# Side-chain substitutions in a minibinder for Daphnia cyclin-D3

A loop tryptophan, flanked by glycine and aspartate, is the most distinctive residue of this site on Daphnia G1/S-specific cyclin-D3. The starting binder has 94 residues and three helices. All structures and outcomes here are computed, and none has been checked by experiment.

Target sequence: MSMMSNELLLCADACPEVMPVAVRDPAIMTDRRVLQQLLRLEMFSVPSNDYFAPTSELQPYMRRVVTTWMLEVTEEQSCEEQVFPLAVNLLDRFLALEASVLQRCQLQLLGCVCLLTASKLRQCRPIGVDLLVYYTDYSVTSAQIRVWEMLLLSKLGWDVSSVTAFDFVDHLMERLDLSSSVNSGRNVLQSTGSVRDSATVLRAHALTYVSLCCTETDYMRVRPSLIAAASISAAINRLGLTTSSSTIDPSCEDRLLADLVATDAHQLASLVRSVESLMAAQLTSVQQQQQQDNHLQQQQQQQQQQQQHPHVKNSKMQTATSSWELDVQPETPTDIQDIHF

Starting binder: GDDDDDDDDEFNSEDWQSAFDYAKDLLEKLKEAKKLIDEADDDDDDDDDDYFEQRFIFAYLAQQFIDFVYLISDYDDLDMIEDVIEEAAEVISN

Predicted structure:
Amino acid sequence: MSMMSNELLLCADACPEVMPVAVRDPAIMTDRRVLQQLLRLEMFSVPSNDYFAPTSELQPYMRRVVTTWMLEVTEEQSCEEQVFPLAVNLLDRFLALEASVLQRCQLQLLGCVCLLTASKLRQCRPIGVDLLVYYTDYSVTSAQIRVWEMLLLSKLGWDVSSVTAFDFVDHLMERLDLSSSVNSGRNVLQSTGSVRDSATVLRAHALTYVSLCCTETDYMRVRPSLIAAASISAAINRLGLTTSSSTIDPSCEDRLLADLVATDAHQLASLVRSVESLMAAQLTSVQQQQQQDNHLQQQQQQQQQQQQHPHVKNSKMQTATSSWELDVQPETPTDIQDIHF
Amino acid sequence: GDDDDDDDDEFNSEDWQSAFDYAKDLLEKLKEAKKLIDEADDDDDDDDDDYFEQRFIFAYLAQQFIDFVYLISDYDDLDMIEDVIEEAAEVISN
Repeated sequence: MSMMSNELLLCADACPEVMPVAVRDPAIMTDRRVLQQLLRLEMFSVPSNDYFAPTSELQPYMRRVVTTWMLEVTEEQSCEEQVFPLAVNLLDRFLALEASVLQRCQLQLLGCVCLLTASKLRQCRPIGVDLLVYYTDYSVTSAQIRVWEMLLLSKLGWDVSSVTAFDFVDHLMERLDLSSSVNSGRNVLQSTGSVRDSATVLRAHALTYVSLCCTETDYMRVRPSLIAAASISAAINRLGLTTSSSTIDPSCEDRLLADLVATDAHQLASLVRSVESLMAAQLTSVQQQQQQDNHLQQQQQQQQQQQQHPHVKNSKMQTATSSWELDVQPETPTDIQDIHF
Repeated sequence: GDDDDDDDDEFNSEDWQSAFDYAKDLLEKLKEAKKLIDEADDDDDDDDDDYFEQRFIFAYLAQQFIDFVYLISDYDDLDMIEDVIEEAAEVISN
């Protein structure tokens, strides 16, 4: 890479927060008109169609499997929070164009390429190509990743700086006035330093809901702003938080959020219930996996305690027959269950 | 040539043309937004929604250009796009 390219990379590597003033103007970032501009831009980021046509090999469960795998990779690598939503957007927009010619065995390769591309755009050190190959259990090669990176960029017309639900979360949260300490029996907000801590916790939970929504195929074409609004509402409900307005009217947050994202309040409430149900199902799955792991661990300890008189049990043959061939079981419980939302 | 498999390791001419076209389009949009910002600034009217919109558009386009530079930095032979990159960086910095 030339000296000029190194200078541009060093500018970005120094810190995203030190980008040119026009990009990082604080007055622009806090202006309430930013939200309106994002609402205009988000329509260009929604996938153009539902790519599960009958002539495609792809099925909705395959998307859930690959996006769940992508999430696990980003969590294992401690990626920046915006990487996963962007990677899923790239995957969906590419599939909207190319699903009819994609073989199911290529879906994990596409997932690798979307993760690589999104990580290049949103963090200082991209996810390594060799590491992506490792996470595929070597079913994908570095050469394939390099070829498909160019294919992705060319097919998307280099338009890969998409607006995602991540981009809306902070702008929507700032409108909720979480600084209130008004107490009605479920107060977790305080008017001093702890208000900042509560906003940080709310933001983290909202982003967890955003990531979960990205794995849900039914939400593939839902506007990012709606996903963000519903995720914030679901997080408020789960944490039992109260804003100054909700002490008087408990449904006030949902009406405010619906107005902010220009949608019907009934539509938002329906989405919030759906998102809450999605999280509840995820938590039940985590609890079931934990009970199975505890049982397996207890069996292993009993076998170790019988070393002098070996107990021959021929019960170890449930190797996961699952590979990323997409005809296998969609649940790989160890990675999902270990990485909790 | 017997080795026409040039899209395996490097940008082929079609890939470079698409990248070049995109970079030129971004540069022209950056210049247009910057011009409109400068014109509004001369009017001493800072409460204008058009002024804010152009500042936001400029910031958004600048981010898209930075993203583009990150993406192409891993590839060799950037000569035909380098002048566009330098010109856009100058517009962003000013």

Every substitution is in the binder. Each design is built on and compared with the template, meaning the best sequence up to that point.

## 1. F11L, D15A and S18K

Together, F11L, D15A and S18K are predicted to boost binding. In helix 1, D15 lies against target M150 and hydrogen-bonds to target S154. Alanine rests against both and adds a backbone hydrogen bond to target W158, so a small, uncharged residue may fit well here. K18 trades serine's hydrogen bond to W158 for one to the S154 backbone, while loop position 11 has no lasting contact in either form. No substitution can be credited alone, and all three enter the template.

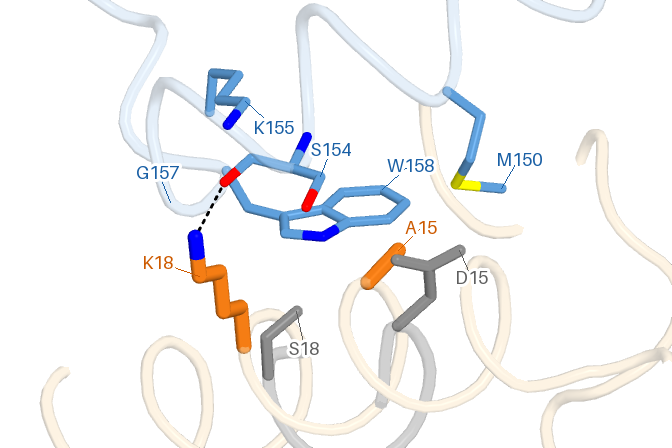
D15A and S18K beside target M150, S154 and W158, with old side chains gray, new ones orange and target residues blue. Here and below, any dashes link polar atoms that lie close in one sampled model; the discussion ignores those that don't recur across predictions.

## 2. E14L, L78V and I85T

With E14L, L78V and I85T, computed binding is essentially unchanged. Position 14 only grazes target S154 as either glutamate or leucine. Loop residue L78 and helix 3 residue I85 give up faint contacts with target M4, which apparently contribute little. The template is retained.

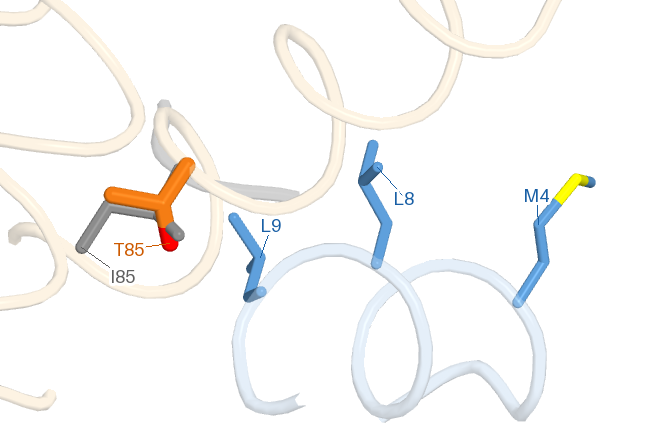
I85T near target M4, L8 and L9.

## 3. F52L, F68Y and V69L

The predicted effect of F52L, F68Y and V69L, all in helix 2, is negative. F52 spreads its ring across target I28, D31, R33 and V34, whereas leucine only skims the patch as the binder repositions. Y68 still meets target W158, and L69 moves from target M4 to target L8 and L9. Poorer coverage at position 52 is a plausible cause, though it is not isolated. None is kept.

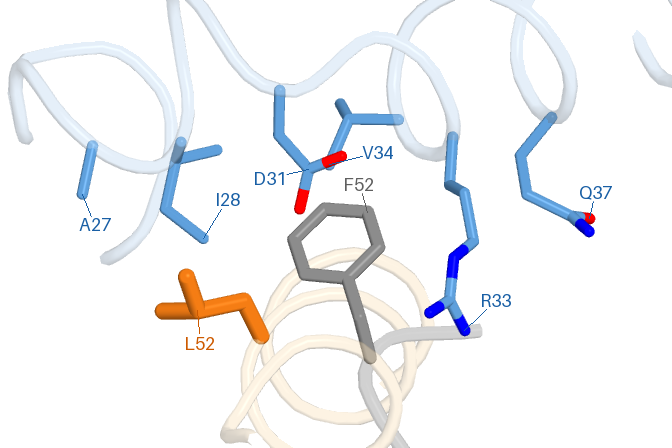
F52L with target I28, D31, R33 and V34.

## 4. Q63L, F68D and S93A

Combining Q63L, F68D and S93A is expected to reduce affinity sharply. F68D replaces an aromatic neighbor of target W158 with a carboxylate, probably a poor match for the indole ring. The binder moves, and its A15 and K18 lose their hydrogen bonds to the target. L63 also gives up glutamine's contact with target V21, while A93 drops a marginal one with target E7. The design is discarded.

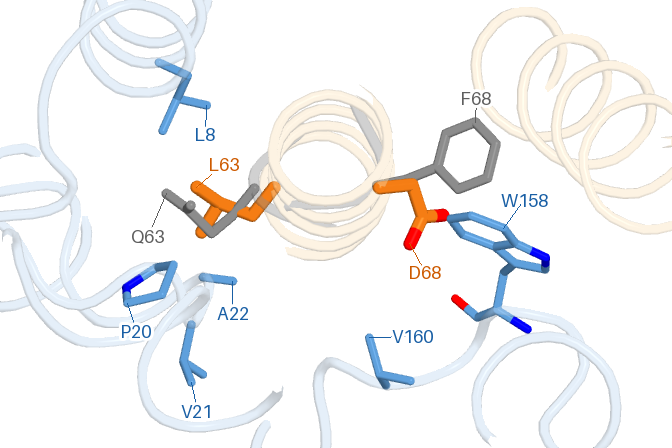
Q63L and F68D near target P20, V21 and W158.

## 5. Q63N, I85T and E86D

Q63N, I85T and E86D leave predicted binding about level. The shorter N63 no longer reaches target V21, T85 again leaves target M4, and position 86 swaps a glancing contact with target M3 for one with target S5. The V21 contact thus seems dispensable, which points more toward F68D in design 4. The template stands.

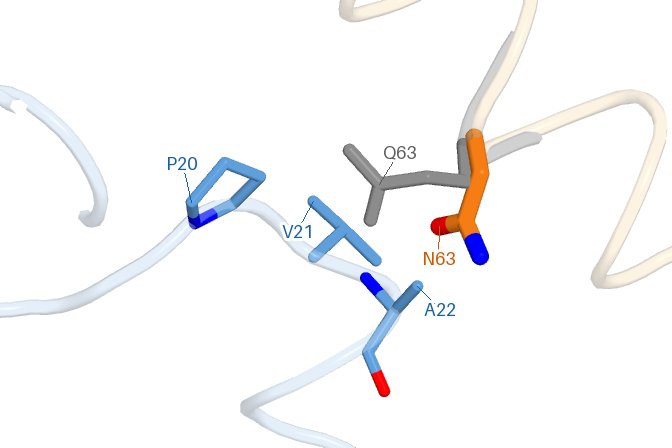
Q63N beside target P20, V21 and A22.

## 6. F52M, L71Q and L78W

When F52M, L71Q and L78W are introduced, computed binding goes down. The binder settles differently, with M52 touching target A27 and R33 but missing I28 and V34. In helix 2, L71 lies against target K120 and L121; glutamine keeps L121, reaches L153 and W158, and hydrogen-bonds to the target T117 backbone. W78 meets target S5. A second decline involving position 52 suggests that its ring matters. These substitutions are dropped.

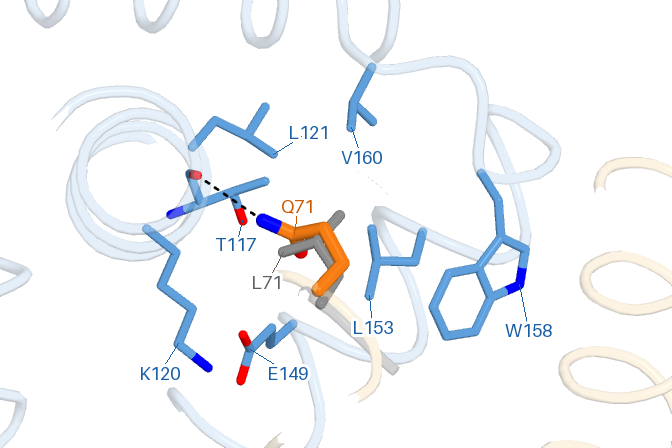
L71Q among target T117, K120, L121, L153 and W158.

## 7. F56I, D74G and L78F

For F56I, D74G and L78F, the predicted effect is neutral. In helix 2, F56 spans target I28, M29, V34, Q37 and L41, while isoleucine covers only R33, V34 and Q37. The binder shifts, bringing its Y60 onto target M29 and V34 and pairing its E53 with target R40, which may compensate. G74 loses both a salt bridge to target K120 and a likely repulsion from target E149. F78 makes no stable contact. Nothing is carried forward.

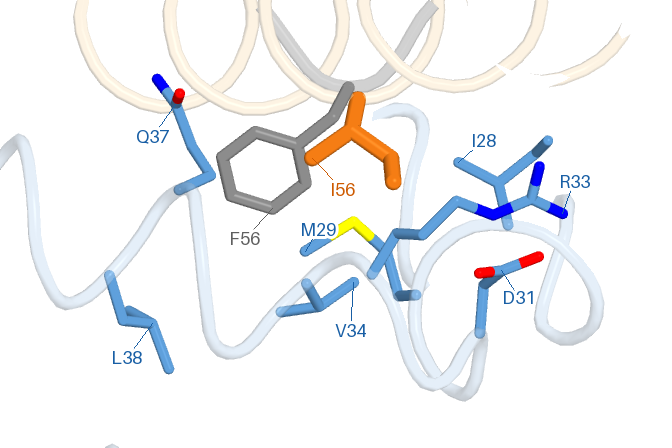
F56I with target M29, R33, V34 and Q37.

## 8. A15E, F65H and L71A

Computed binding under A15E, F65H and L71A holds roughly steady. E15 hydrogen-bonds to target S154 but loses alanine's links to target M150 and W158. A71 leaves target K120 and L121 for L153, and position 65 stays off the interface. As the binder adjusts, its Y75 gains a hydrogen bond to the target R146 backbone, possibly offsetting the losses. Neither A15 nor L71 appears essential, and the template is unchanged.

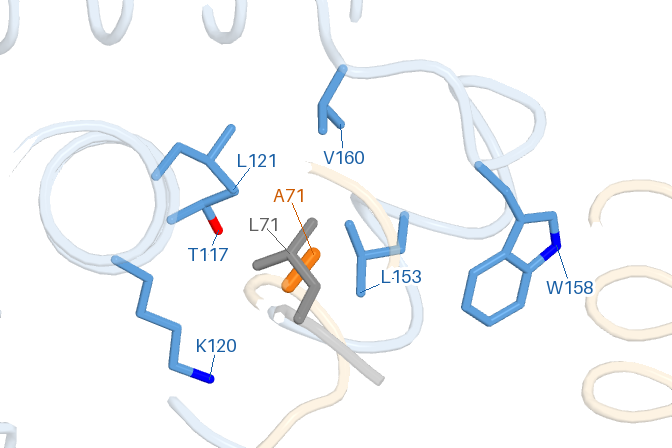
L71A near target K120, L121 and L153.

## 9. N12T, D67V and D74L

The set N12T, D67V and D74L is predicted to diminish binding. D67 in helix 2 forms a salt bridge with target R122, hydrogen-bonds to target S161 and touches target L121. Valine can make neither polar interaction. L74 contacts target K120 without pairing with its charge, and position 12 still just brushes target M150. Because design 7 tolerates removal of D74, D67V is the likelier cause. The set is not adopted.

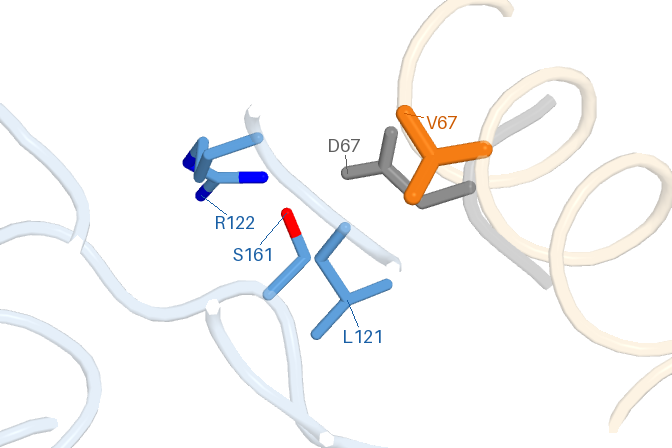
D67V facing target L121, R122 and S161.

## 10. Y70R, Y75H and S93L

Y70R, Y75H and S93L produce no clear change in expected affinity. Y70 in helix 2 hardly reaches target K120, whereas arginine forms a salt bridge with target D13 and a hydrogen bond to the target L121 backbone, albeit near the positive target R122. L93 adds contacts with target M4, E7 and L8. However, H75 loses tyrosine's hydrogen bond to target E149 and most of its contact with target M150. Gains and losses may cancel, and the template remains.

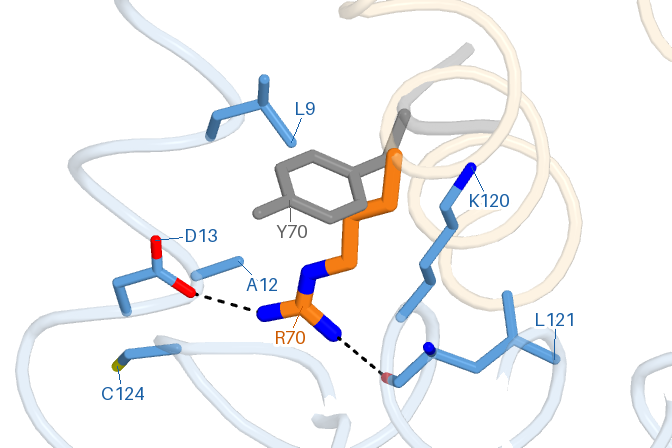
Y70R near target L9, D13 and L121.

## 11. Y22D, E53L and A89L

After Y22D, E53L and A89L, computed binding goes down steeply. Y22 in helix 1 lies against target W158 and D159. Aspartate reaches only target G157 and may be repelled by D159, and binder A15 and K18 again lose their hydrogen bonds. L53 weakens the contact with target Q37, and L89 loses alanine's contact with target L8. Disruption around W158 is a reasonable explanation, although the other substitutions may contribute. All are set aside.

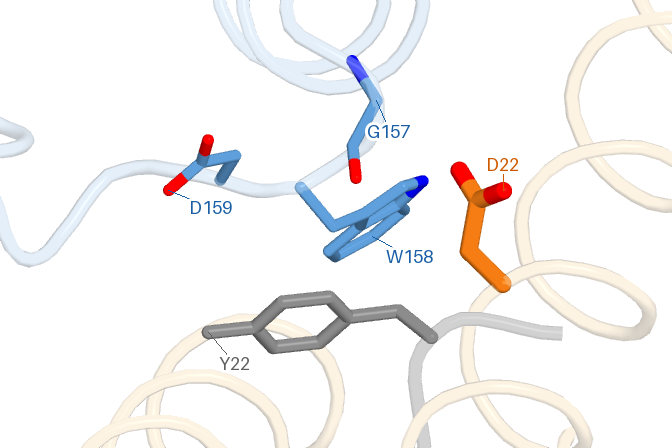
Y22D beside target G157, W158 and D159.

## 12. D47V, E53V and I72E

D47V, E53V and I72E have a negative predicted effect. Loop position 47 loses its backbone hydrogen bond to target R33, and V53 contacts R33 in place of target Q37. In helix 2, I72 rests on target W158, which glutamate scarcely reaches. Like designs 4 and 11, this one both puts an acid in place of a W158 neighbor and, as in the latter, removes E53, so the cause is ambiguous. The template stays.

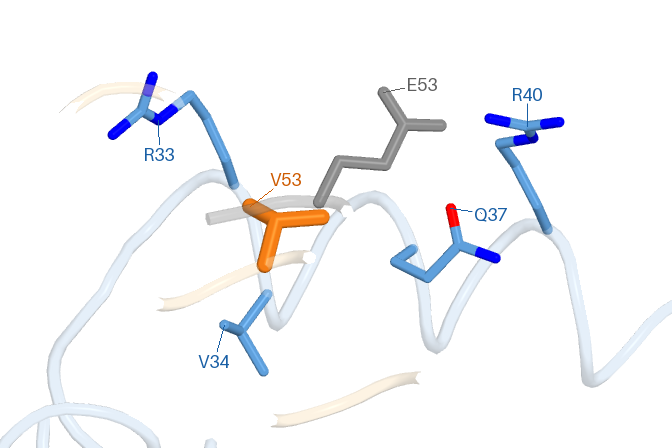
E53V with target R33, Q37 and R40.

## 13. D49N, R55A and F56T

Introducing D49N, R55A and F56T into helix 2 is expected to reduce affinity. N49 turns a salt bridge with target R33 into a hydrogen bond, and A55 forfeits both a salt bridge with target D25 and contact with target I28. T56 retains only target V34 and Q37. The binder shifts, and its F52 slips off I28 and D31. Since isoleucine is tolerated at 56, the lost charge pairs or threonine's small, polar side chain may be responsible. None is retained.

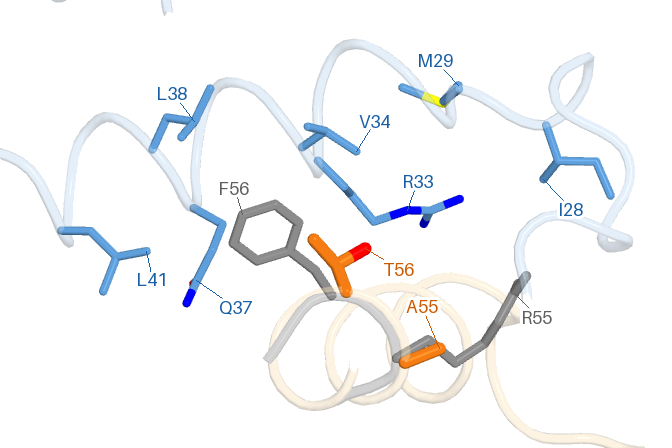
F56T and R55A near target I28, M29, V34, Q37 and L41.

## 14. W16K, Q64K and Y70R

With W16K, Q64K and Y70R, computed binding goes up. Q64 in helix 2 only grazes target D159 and S161, but lysine forms a salt bridge with the former and a hydrogen bond to the backbone of the latter. R70 hydrogen-bonds to the backbones of target A12 and L121, still close to target R122. K16 abandons tryptophan's contacts with target M150 and W158, which binder N12 and L11 respectively take up. Y70R brings no net gain in design 10, so the new charge pair at 64 is an attractive but unproven explanation. All three are adopted.

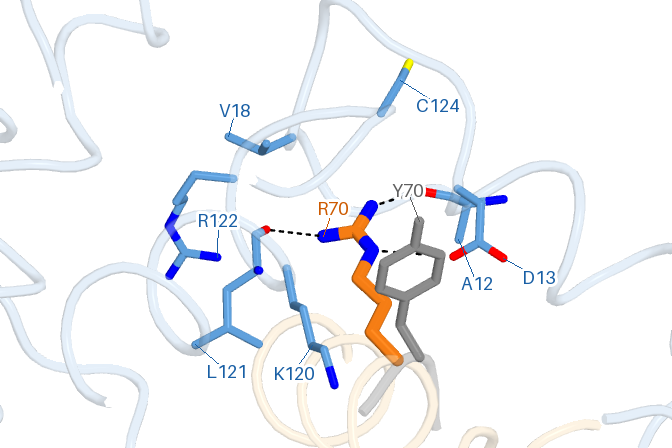
Y70R near target A12, L121 and R122.

## The resulting binder

Design 14 is the best overall, carrying F11L, D15A, W16K, S18K, Q64K and Y70R. Its interface is modelled with confidence, and it is predicted to bind better than the starting sequence.

Final binder: GDDDDDDDDELNSEAKQKAFDYAKDLLEKLKEAKKLIDEADDDDDDDDDDYFEQRFIFAYLAQKFIDFVRLISDYDDLDMIEDVIEEAAEVISN

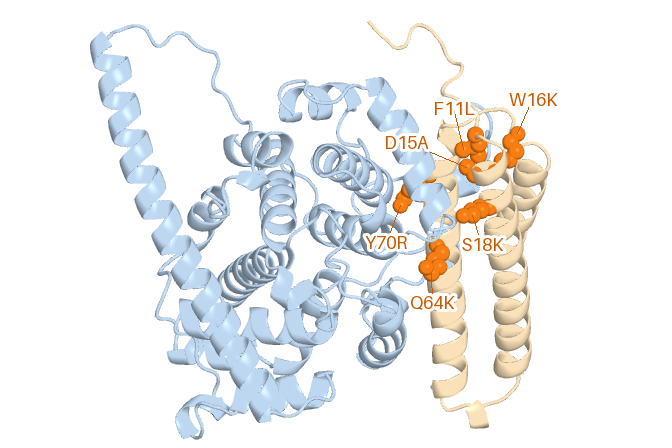
The final complex, with the target pale blue, the binder pale orange and side chains that differ from the start as orange spheres.

## What the target wants

The predictions favor aromatic or aliphatic side chains around target W158, supplied by binder Y22, F68 and I72. On the patch around target I28, V34 and L41, they favor phenylalanine at binder position 52 and a sizable hydrophobic residue at 56.

They also favor complementary charges, with binder D49 facing target R33, E53 facing R40, R55 facing D25, K64 facing D159 and D67 facing R122. A15 and K18 near target S154, and R70 near the target backbone, accompany predicted gains without being proven individually. Binder positions 14, 65, 78, 85 and 86 tolerate at least some changes.

The substitutions to avoid, as inferred from combined changes, are acids at 22, 68 or 72, loss of the ring at 52, and removal of the charges at 49, 53, 55 or 67.